The starting design was a 118-residue nanobody modelled against a cupin type-2 domain-containing protein from Hyphomicrobiales. All structures and changes in binding described here were computed, and none was measured.

Target sequence: MKYFHRFDQMEQFAFGPKVTSSFGAKVPGQRMILGLAKKAPGTGSKMHKHNAEQFNYMLQGTATAIVGDEEMIIKAGDVVYMPPDVPHSITAIGDEEVIFLTVKDTFEEFRVDLVGE

Starting nanobody: QVQLQESGGGLVQPGGSLRLSCAASGSVSSRGTSGWYRQVPGKERELVATILRRGDTYFADSARGRFTISRGNAKNTVYLQMNNLKPEDTAVYYCWSRDVSLINGGTWGQGTQVTVSS

Backbone model:
């Protein structure tokens, strides 16, 4: 069991290249996964849902976020909450790379579905 | 697929106004977040304004208070009203429309030149 981590010293990888532009590093726990994720300006995700509950804490940049029927502009300091199986899509806008801390649960075997296909 | 065409650019004196239009054509049924960017030669494109599907707006600091962004009644057209124009607003202005079926963001127009000079 490794207790101490540094995101900037970890392998960087695409989190789901068929679904999202997010890339970065993840620390898998027993009940949750903590990641530091990035999106290039103008990129985002397709509309999708997954069985994991998810929080994003925004650290840098500006994005639009759709969760369920709601859409908001989000910036550093904002939190996006995505309950299990609620459709969502996040797209970076503006000039900066979007950076965020993301947490997902591991309560069930992970399953993701695209929405509107 | 959606195609975007900007219009309304041109030459204007400092302090003047222009209204840019972005008309969508082709498969236009799924207009989500749209916006305007601008680019000065040799620099990266920068965000000017964004309008969400439900009408909420966001502006870059350089545009806030002087520009407004709106959507036409049929929602196929997005407008940028630019007031109190300054020489530093000179740029090519690009319309952008989000597409949630794509990872790489959305669709861009061809651009329209705005020049603020006497």
């Amino acid at each position: 069991m490794k207790y101490f981590h540094r995101f900037d010293q970890m392998e960087q990888f695409a989190f789901g290249p068929k679904v999202t532009s997010s890339f970065g590093a993840k620390v898998p726990g027993q009940r949750m996964i903590l990641g530091l994720a990035k999106k290039a300006p103008g990129t985002g995700s397709k509309m999708h849902k997954h069985n994991a509950e998810q929080f994003n804490y925004m650290l840098q940049g500006t994005a639009t976020a759709i969760v369920g029927d709601e859409e908001m502009i989000i910036k550093a300091g904002d939190v996006v909450y995505m309950p299990p199986d609620v459709p969502h899509s996040i797209t970076a806008i503006g000039d900066e790379e979007v950076i965020f801390l993301t947490v997902k649960d591991t309560f069930e075997e992970f399953r993701v579905d695209l929405v509107g296909e | 697929q959606v195609q975007l065409q900007e219009s309304g650019g041109g030459l204007v004196q400092p302090g003047g106004s222009l209204r840019l239009s972005c008309a969508a054509s082709g498969s236009v049924s799924s207009r989500g977040t749209s916006g305007w960017y601008r680019q000065v030669p040799g620099k990266e494109r920068e965000l000017v304004a964004t309008i969400l599907r439900r009408g909420d707006t966001y502006f870059a600091d350089s545009a806030r208070g002087r520009f407004t962004i709106s959507r036409g009644n049929a929602k196929n057209t997005v407008y940028l009203q630019m007031n109190n124009l300054k020489p530093e607003d000179t740029a090519v202005y690009y319309c952008w429309s989000r597409d949630v079926s794509l990872i790489n963001g959305g669709t861009w127009g061809q651009g329209t030149q705005v020049t603020v000079s006497s």

Numbering is sequential along each chain, without an antibody scheme. Target residues are labelled as such, and all others belong to the nanobody.

CDR3 made backbone hydrogen bonds from Val100, Ile103 and Gly105 to target Met47, Gly44 and Gly42, respectively. The Ile103 side chain lay against target residues 18 to 21 and Lys46. Arg98 reached the target's strands, forming a salt bridge with Glu71 and hydrogen bonds with Thr64, Ser89 and Thr91. CDR2 covered target Asp69 and Glu71 to Lys75, while Thr33 in CDR1 also hydrogen-bonded to target Glu71. Trp96 and framework Tyr37 met target Ile93 and Gly94. This design was the first lead.

## Variant 1: positions 101 and 102

Changing Ser101 to Glu and Leu102 to His lowered computed binding. Both original residues only grazed the target around Lys46, so their contacts explain little. The variant had no reliable pose, and neither substitution could be singled out.

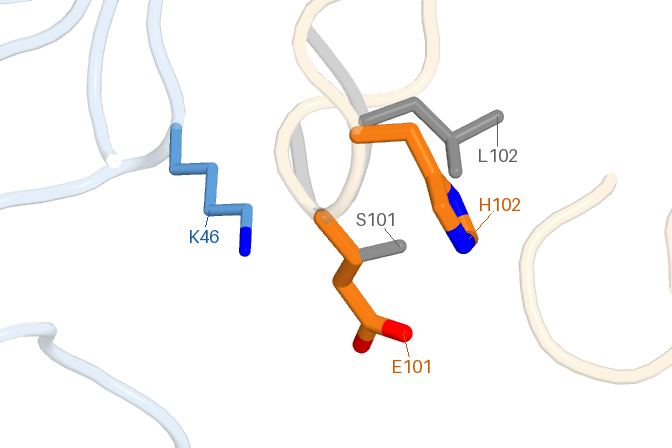
Ser101 to Glu and Leu102 to His near target Lys46, with old side chains in gray, new ones in orange and target residues in blue. Throughout, dashed lines are the polar contacts of just the one model drawn; the discussion ignores those that don't recur across predictions.

## Variant 2: positions 52 and 105

With Leu52 to Ser and Gly105 to Leu, computed binding went down sharply. Leu52 had covered target Glu71, Met72 and Ile73, a surface serine is probably too short to fill. Leucine at 105 also added bulk where the backbone bonded to target Gly42. Either could have mattered, but the variant's placement was too uncertain to tell.

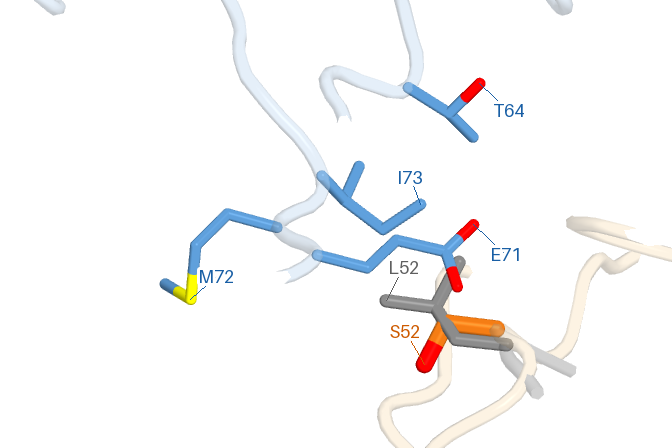
Leu52 to Ser, with target Thr64, Glu71, Met72 and Ile73.

## Variant 3: positions 58 and 104

Computed binding dropped when Tyr58 went to Lys and Asn104 to Leu. The tyrosine had rested on target Ile73 and Lys75, so lysine may have traded ring packing for charge repulsion. Asn104 had only brushed target Gly42 and Thr43. No dependable pose emerged to test that reading.

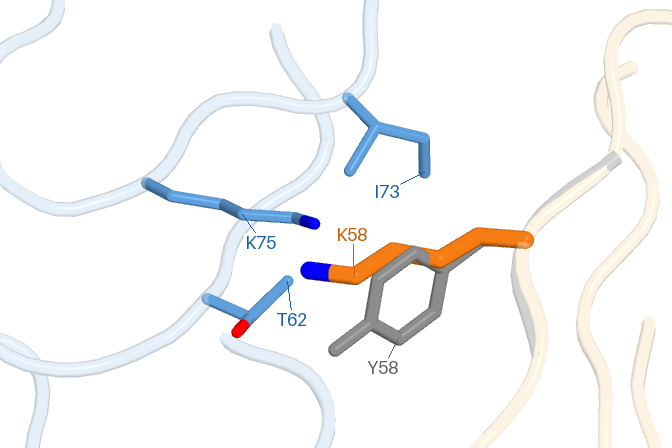
Tyr58 to Lys, laid onto the earlier design's pose, with target Thr62, Ile73 and Lys75.

## Variant 4: positions 98 and 103

Arg98 to Asn together with Ile103 to Phe produced a large fall in computed binding. Asparagine lacks the reach and charge behind arginine's polar contacts, and phenylalanine may have been too big for the site between target Val19 and Lys46. The variant could not be placed confidently, and the cost could not be divided between the two.

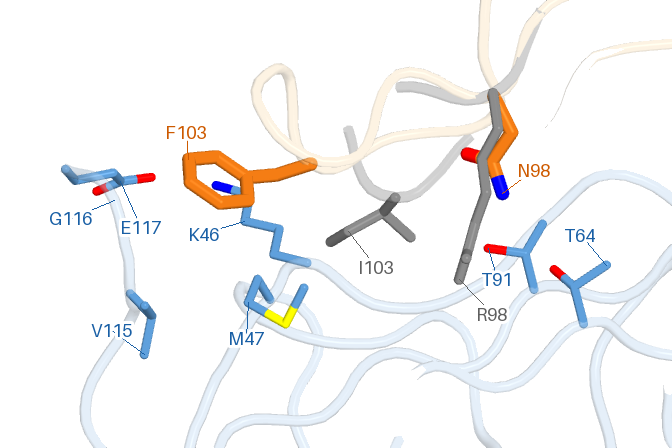
Arg98 to Asn and Ile103 to Phe, laid onto the earlier design's pose, with target residues including Lys46, Met47, Thr64 and Thr91.

## Variant 5: positions 58 and 103

Tyr58 to Glu with Ile103 to Thr sent computed binding down. Glutamate might in principle pair with target Lys75, but it gives up the ring that lay on target Ile73. Threonine keeps isoleucine's branching with less nonpolar surface. Lost packing is a plausible cause, although the pose was unresolved.

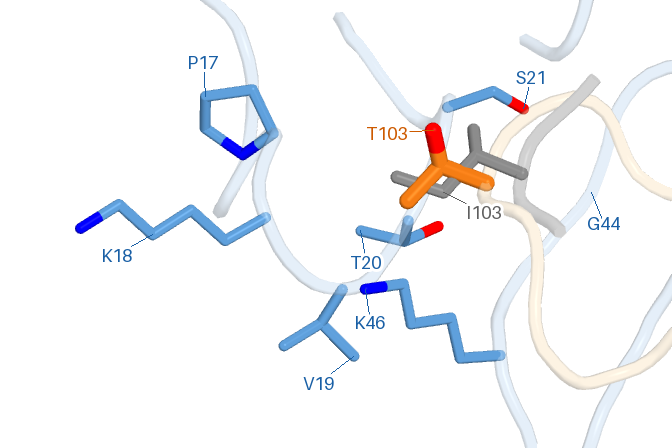
Ile103 to Thr, with target Pro17 to Ser21, Gly44 and Lys46.

## Variant 6: positions 58 and 105

Substituting Tyr58 to His and Gly105 to Ala also reduced computed binding. Histidine offers target Ile73 a smaller, more polar ring, and alanine restricts the backbone beside target Gly42. Again there was no trustworthy pose. Since each Tyr58 replacement had come with a second substitution, the tyrosine's own importance remained uncertain.

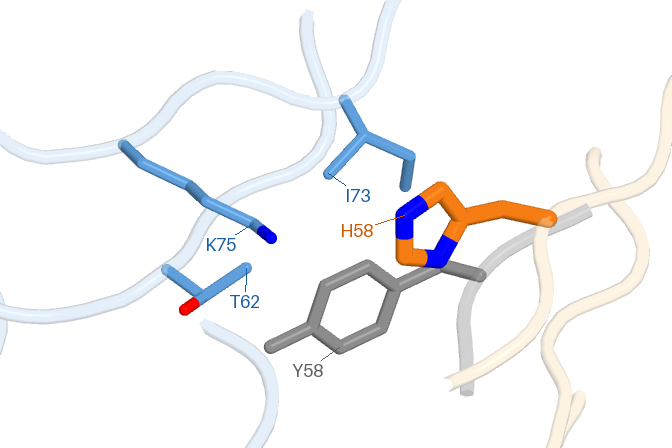
Tyr58 to His, with target Thr62, Ile73 and Lys75.

## Variant 7: positions 98 and 100

Arg98 to Val and Val100 to Leu raised computed binding, and this variant became the current lead. Arginine's salt bridge and hydrogen bonds gave way to simple packing of Val98 on target Thr91. Leu100 reached target Ile66, whereas Val100 had lain against target Met47.

Nearby, Thr33 gained contact with target Thr64, Arg53 with target Ile66, and the Gly106 backbone with target Gly42. Leu52 lost target Met72, and Tyr58 lost target Lys75. Burying an arginine costs desolvation energy, so removing it may have paid off while letting the loops settle differently. Neither substitution was tested alone, but the arginine's network was evidently dispensable.

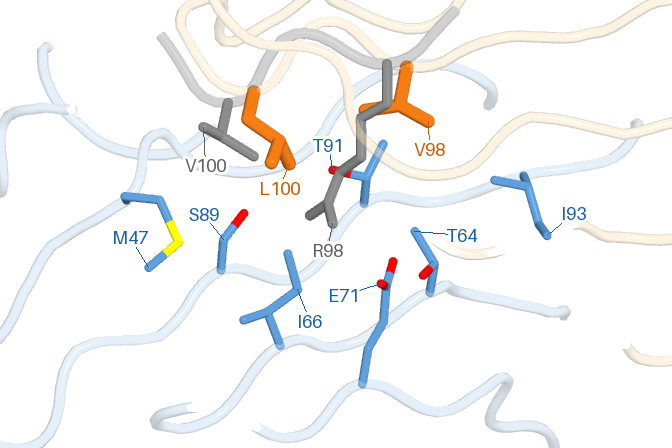
Arg98 to Val and Val100 to Leu, with target residues including Met47, Ile66, Glu71 and Thr91.

## Variant 8: position 102

On the new lead, Leu102 to Val took computed binding down. Leucine had made only glancing contact with target Ser45 and Lys46, yet the variant had no well-defined pose. Valine branches closer to the backbone and may have disturbed the loop's shape, which the contacts could not confirm.

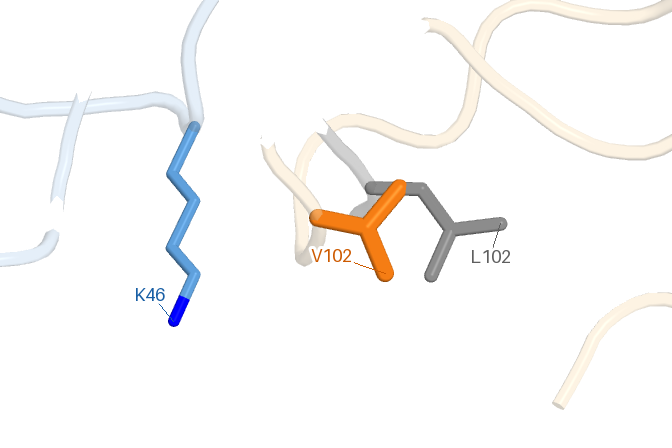
Leu102 to Val, with target Lys46.

## Variant 9: positions 30 and 100

Ser30 to Ala and Leu100 to Met left computed binding about level, so the lead was retained. Position 30 had no consistent target contact with either residue. Met100 kept the packing on target Ile66 and, along with Val98, added target Thr64. The extra contact brought no apparent benefit.

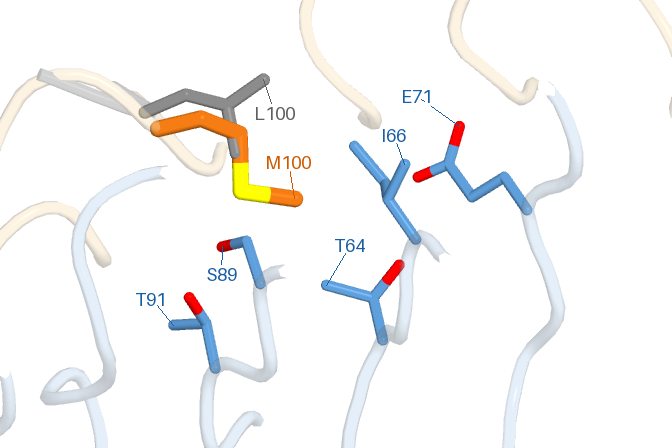
Leu100 to Met, with target Thr64, Ile66, Glu71, Ser89 and Thr91.

## Variant 10: positions 54 and 106

Computed binding went up with Arg54 to Lys and Gly106 to Phe, and both were carried forward. Lys54 preserved the hydrogen bond to the backbone of target Asp69 and added a salt bridge to that residue. Phe106 preserved the backbone bond to target Gly42 while laying its ring against target Gly42 and Ile93.

An exposed glycine leaves room for a flat ring, and the isoleucine offers it a nonpolar neighbor. Both substitutions added a sensible interaction without sacrificing the old one, so either or both could explain the gain.

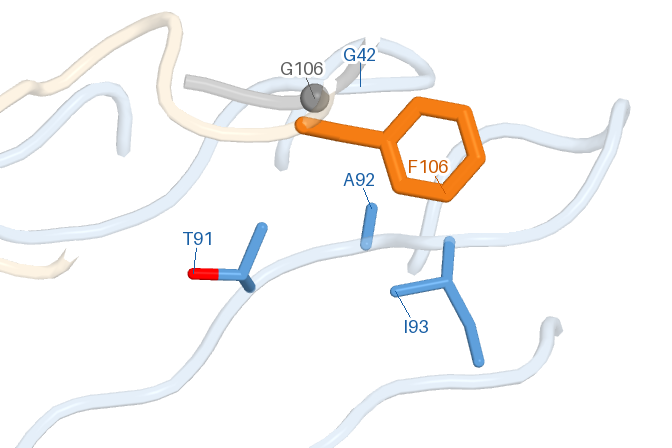
Gly106 to Phe, with target Gly42, Thr91, Ala92 and Ile93.

## Variant 11: positions 53 and 103

Arg53 to Lys plus Ile103 to Val lowered computed binding relative to the current lead. Lys53 kept the backbone hydrogen bond to target Glu71 but lost arginine's salt bridge and its packing on target Ile66 and Glu71. Val103 still bonded to target Gly44 but no longer reached target Val19. The salt bridge from Lys54 to target Asp69 also disappeared. These conservative swaps suggest that exact length and shape mattered at one or both sites.

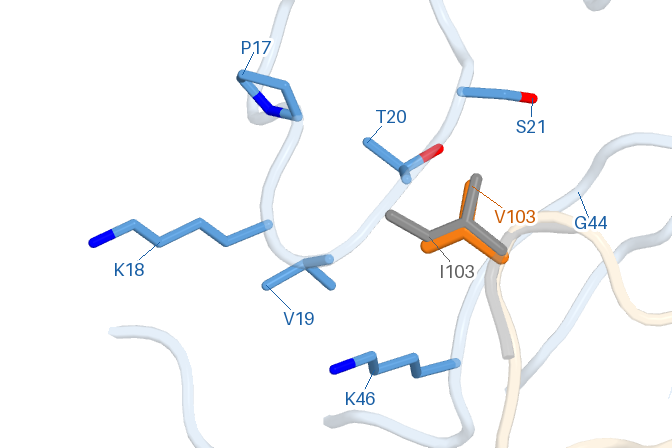
Ile103 to Val, with target Pro17 to Ser21, Gly44 and Lys46.

## Variant 12: position 100

Leu100 to Ser, on its own, drove computed binding up by a large margin and gave the next lead. In this comparison both residues made the backbone hydrogen bond to target Met47, and serine simply dropped the packing on target Ile66.

Losing a contact does not by itself explain a gain. Perhaps a small, polar side chain let the backbone pair with less strain, which would also fit methionine having offered no advantage over leucine.

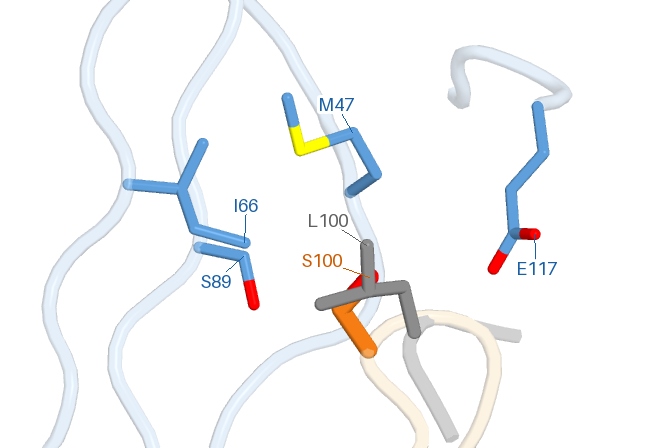
Leu100 to Ser, with target Met47, Ile66, Ser89 and Glu117.

## Variant 13: position 101

Computed binding declined after Ser101 to Val. Serine had skimmed target Lys46, and valine did the same while also brushing target Glu117. Such light contacts do not account for the decline, though valine may have suited the loop's conformation less well.

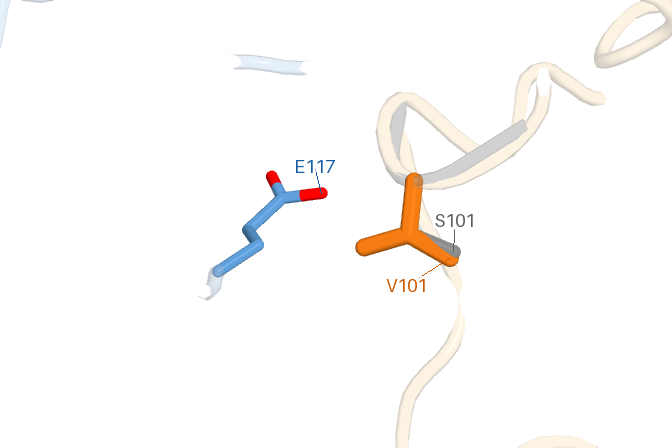
Ser101 to Val, with target Glu117.

## Variant 14: positions 105 and 106

Gly105 to Leu combined with Phe106 to Asn brought computed binding down steeply. Asn106 held no stable contact, forfeiting the ring's packing on target Gly42, Ile93 and Gly94. Leu105 took over the backbone bond to target Gly42 and packed on target Thr91.

Leu47 and Ser100 gained some packing, but Thr33 left target Thr64, Thr50 left target Ile73, and Arg45 lost its salt bridge to target Asp95. Changes this widespread suggest that the whole nanobody had shifted.

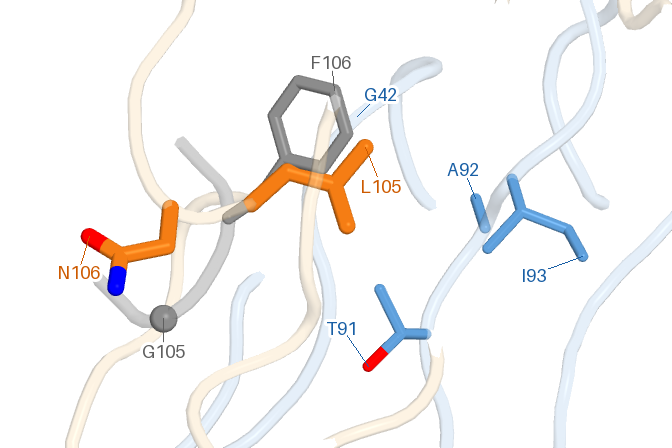
Gly105 to Leu and Phe106 to Asn, with the old binder laid onto the new pose beside target Gly42, Thr91, Ala92 and Ile93.

## Variant 15: positions 100 and 105

Ser100 to Leu and Gly105 to Pro caused a large decrease in computed binding. Leucine regained target Ile66, reversing a substitution that had been favorable alone, and proline pressed on target Thr43. Tyr37 gained hydrogen bonds to the target backbone, but the salt bridge from Arg45 to target Asp95 broke. Glu44 also came near that aspartate, a probably repulsive pairing.

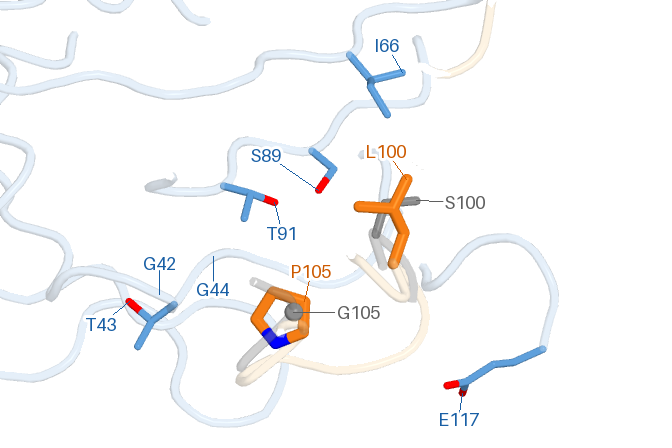
Ser100 to Leu and Gly105 to Pro, with target residues including Gly42, Thr43, Gly44 and Ile66.

## Variant 16: position 102

With Leu102 to Ser alone, computed binding fell a long way. Both side chains made only marginal contact with target Ser45 and Lys46. The losses appeared elsewhere, as Thr33 and Trp96 came off target Thr64 and Lys54 stopped packing on target Asp69. Taken with the valine result, this suggests that leucine helped hold CDR3 in shape.

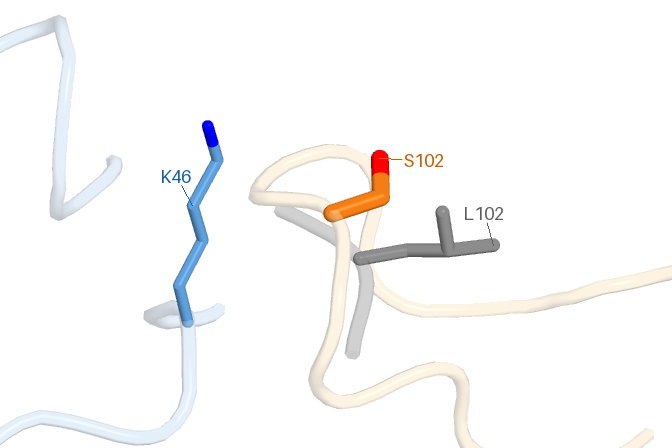
Leu102 to Ser, with target Lys46.

## Variant 17: position 105

Gly105 to Pro by itself pushed computed binding far down. Glycine had scarcely met target Gly42, whereas proline packed on target Thr43, Gly44 and Thr91. However, Ile103 lost target Ser21, and Thr33 and Trp96 lost target Thr64. Arg45 gained contact with target Asp95, but Glu44 again approached that like charge. Proline probably displaced a loop that needed glycine's small size or flexibility.

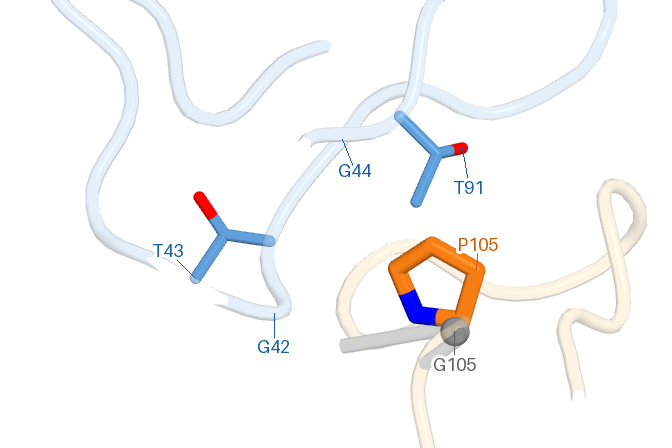
Gly105 to Pro, with target Gly42, Thr43, Gly44 and Thr91.

## The resulting design

The best design overall was variant 12, which differed from the start by Arg54 to Lys, Arg98 to Val, Val100 to Ser and Gly106 to Phe. Its computed binding was far higher than the starting design's, and its interface was predicted with confidence.

Final nanobody: QVQLQESGGGLVQPGGSLRLSCAASGSVSSRGTSGWYRQVPGKERELVATILRKGDTYFADSARGRFTISRGNAKNTVYLQMNNLKPEDTAVYYCWSVDSSLINGFTWGQGTQVTVSS

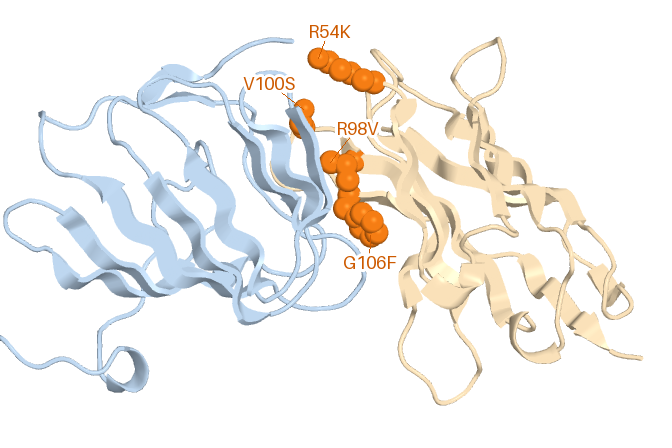
The whole final complex, with the target in pale blue, the binder in pale orange and side chains that differ from the start as orange spheres.

## What this target wants from a binder

The predictions favor a CDR3 whose backbone pairs with target Met47, Gly44 and Gly42 through positions 100, 103 and 106. Single substitutions gave the firmest evidence, supporting serine over leucine at 100, serine at 101, leucine at 102 and glycine at 105. The last three hardly touched the target and probably served the loop's shape.

Paired substitutions pointed, less decisively, to a compact nonpolar residue at 98 against target Thr91, isoleucine at 103 against target Val19 and Lys46, and an aromatic ring at 106 over target Gly42, Ile93 and Gly94.

Around that loop, the models favor positive charges facing the target's acids: Arg53 at Glu71, Lys54 at Asp69 and Arg45 at Asp95. Thr33 added a hydrogen bond to target Glu71. Thr50 and Leu52 covered target Ile73, while Trp96, Tyr37 and Trp108 packed along target Ile93 to Asp95.

The predictions argue against a long nonpolar side chain at 100, shrinking Leu102, adding bulk or rigidity at 105, and poses that bring an acid near target Asp95. Extra local packing was a poor guide, especially when it cost contacts elsewhere on the interface.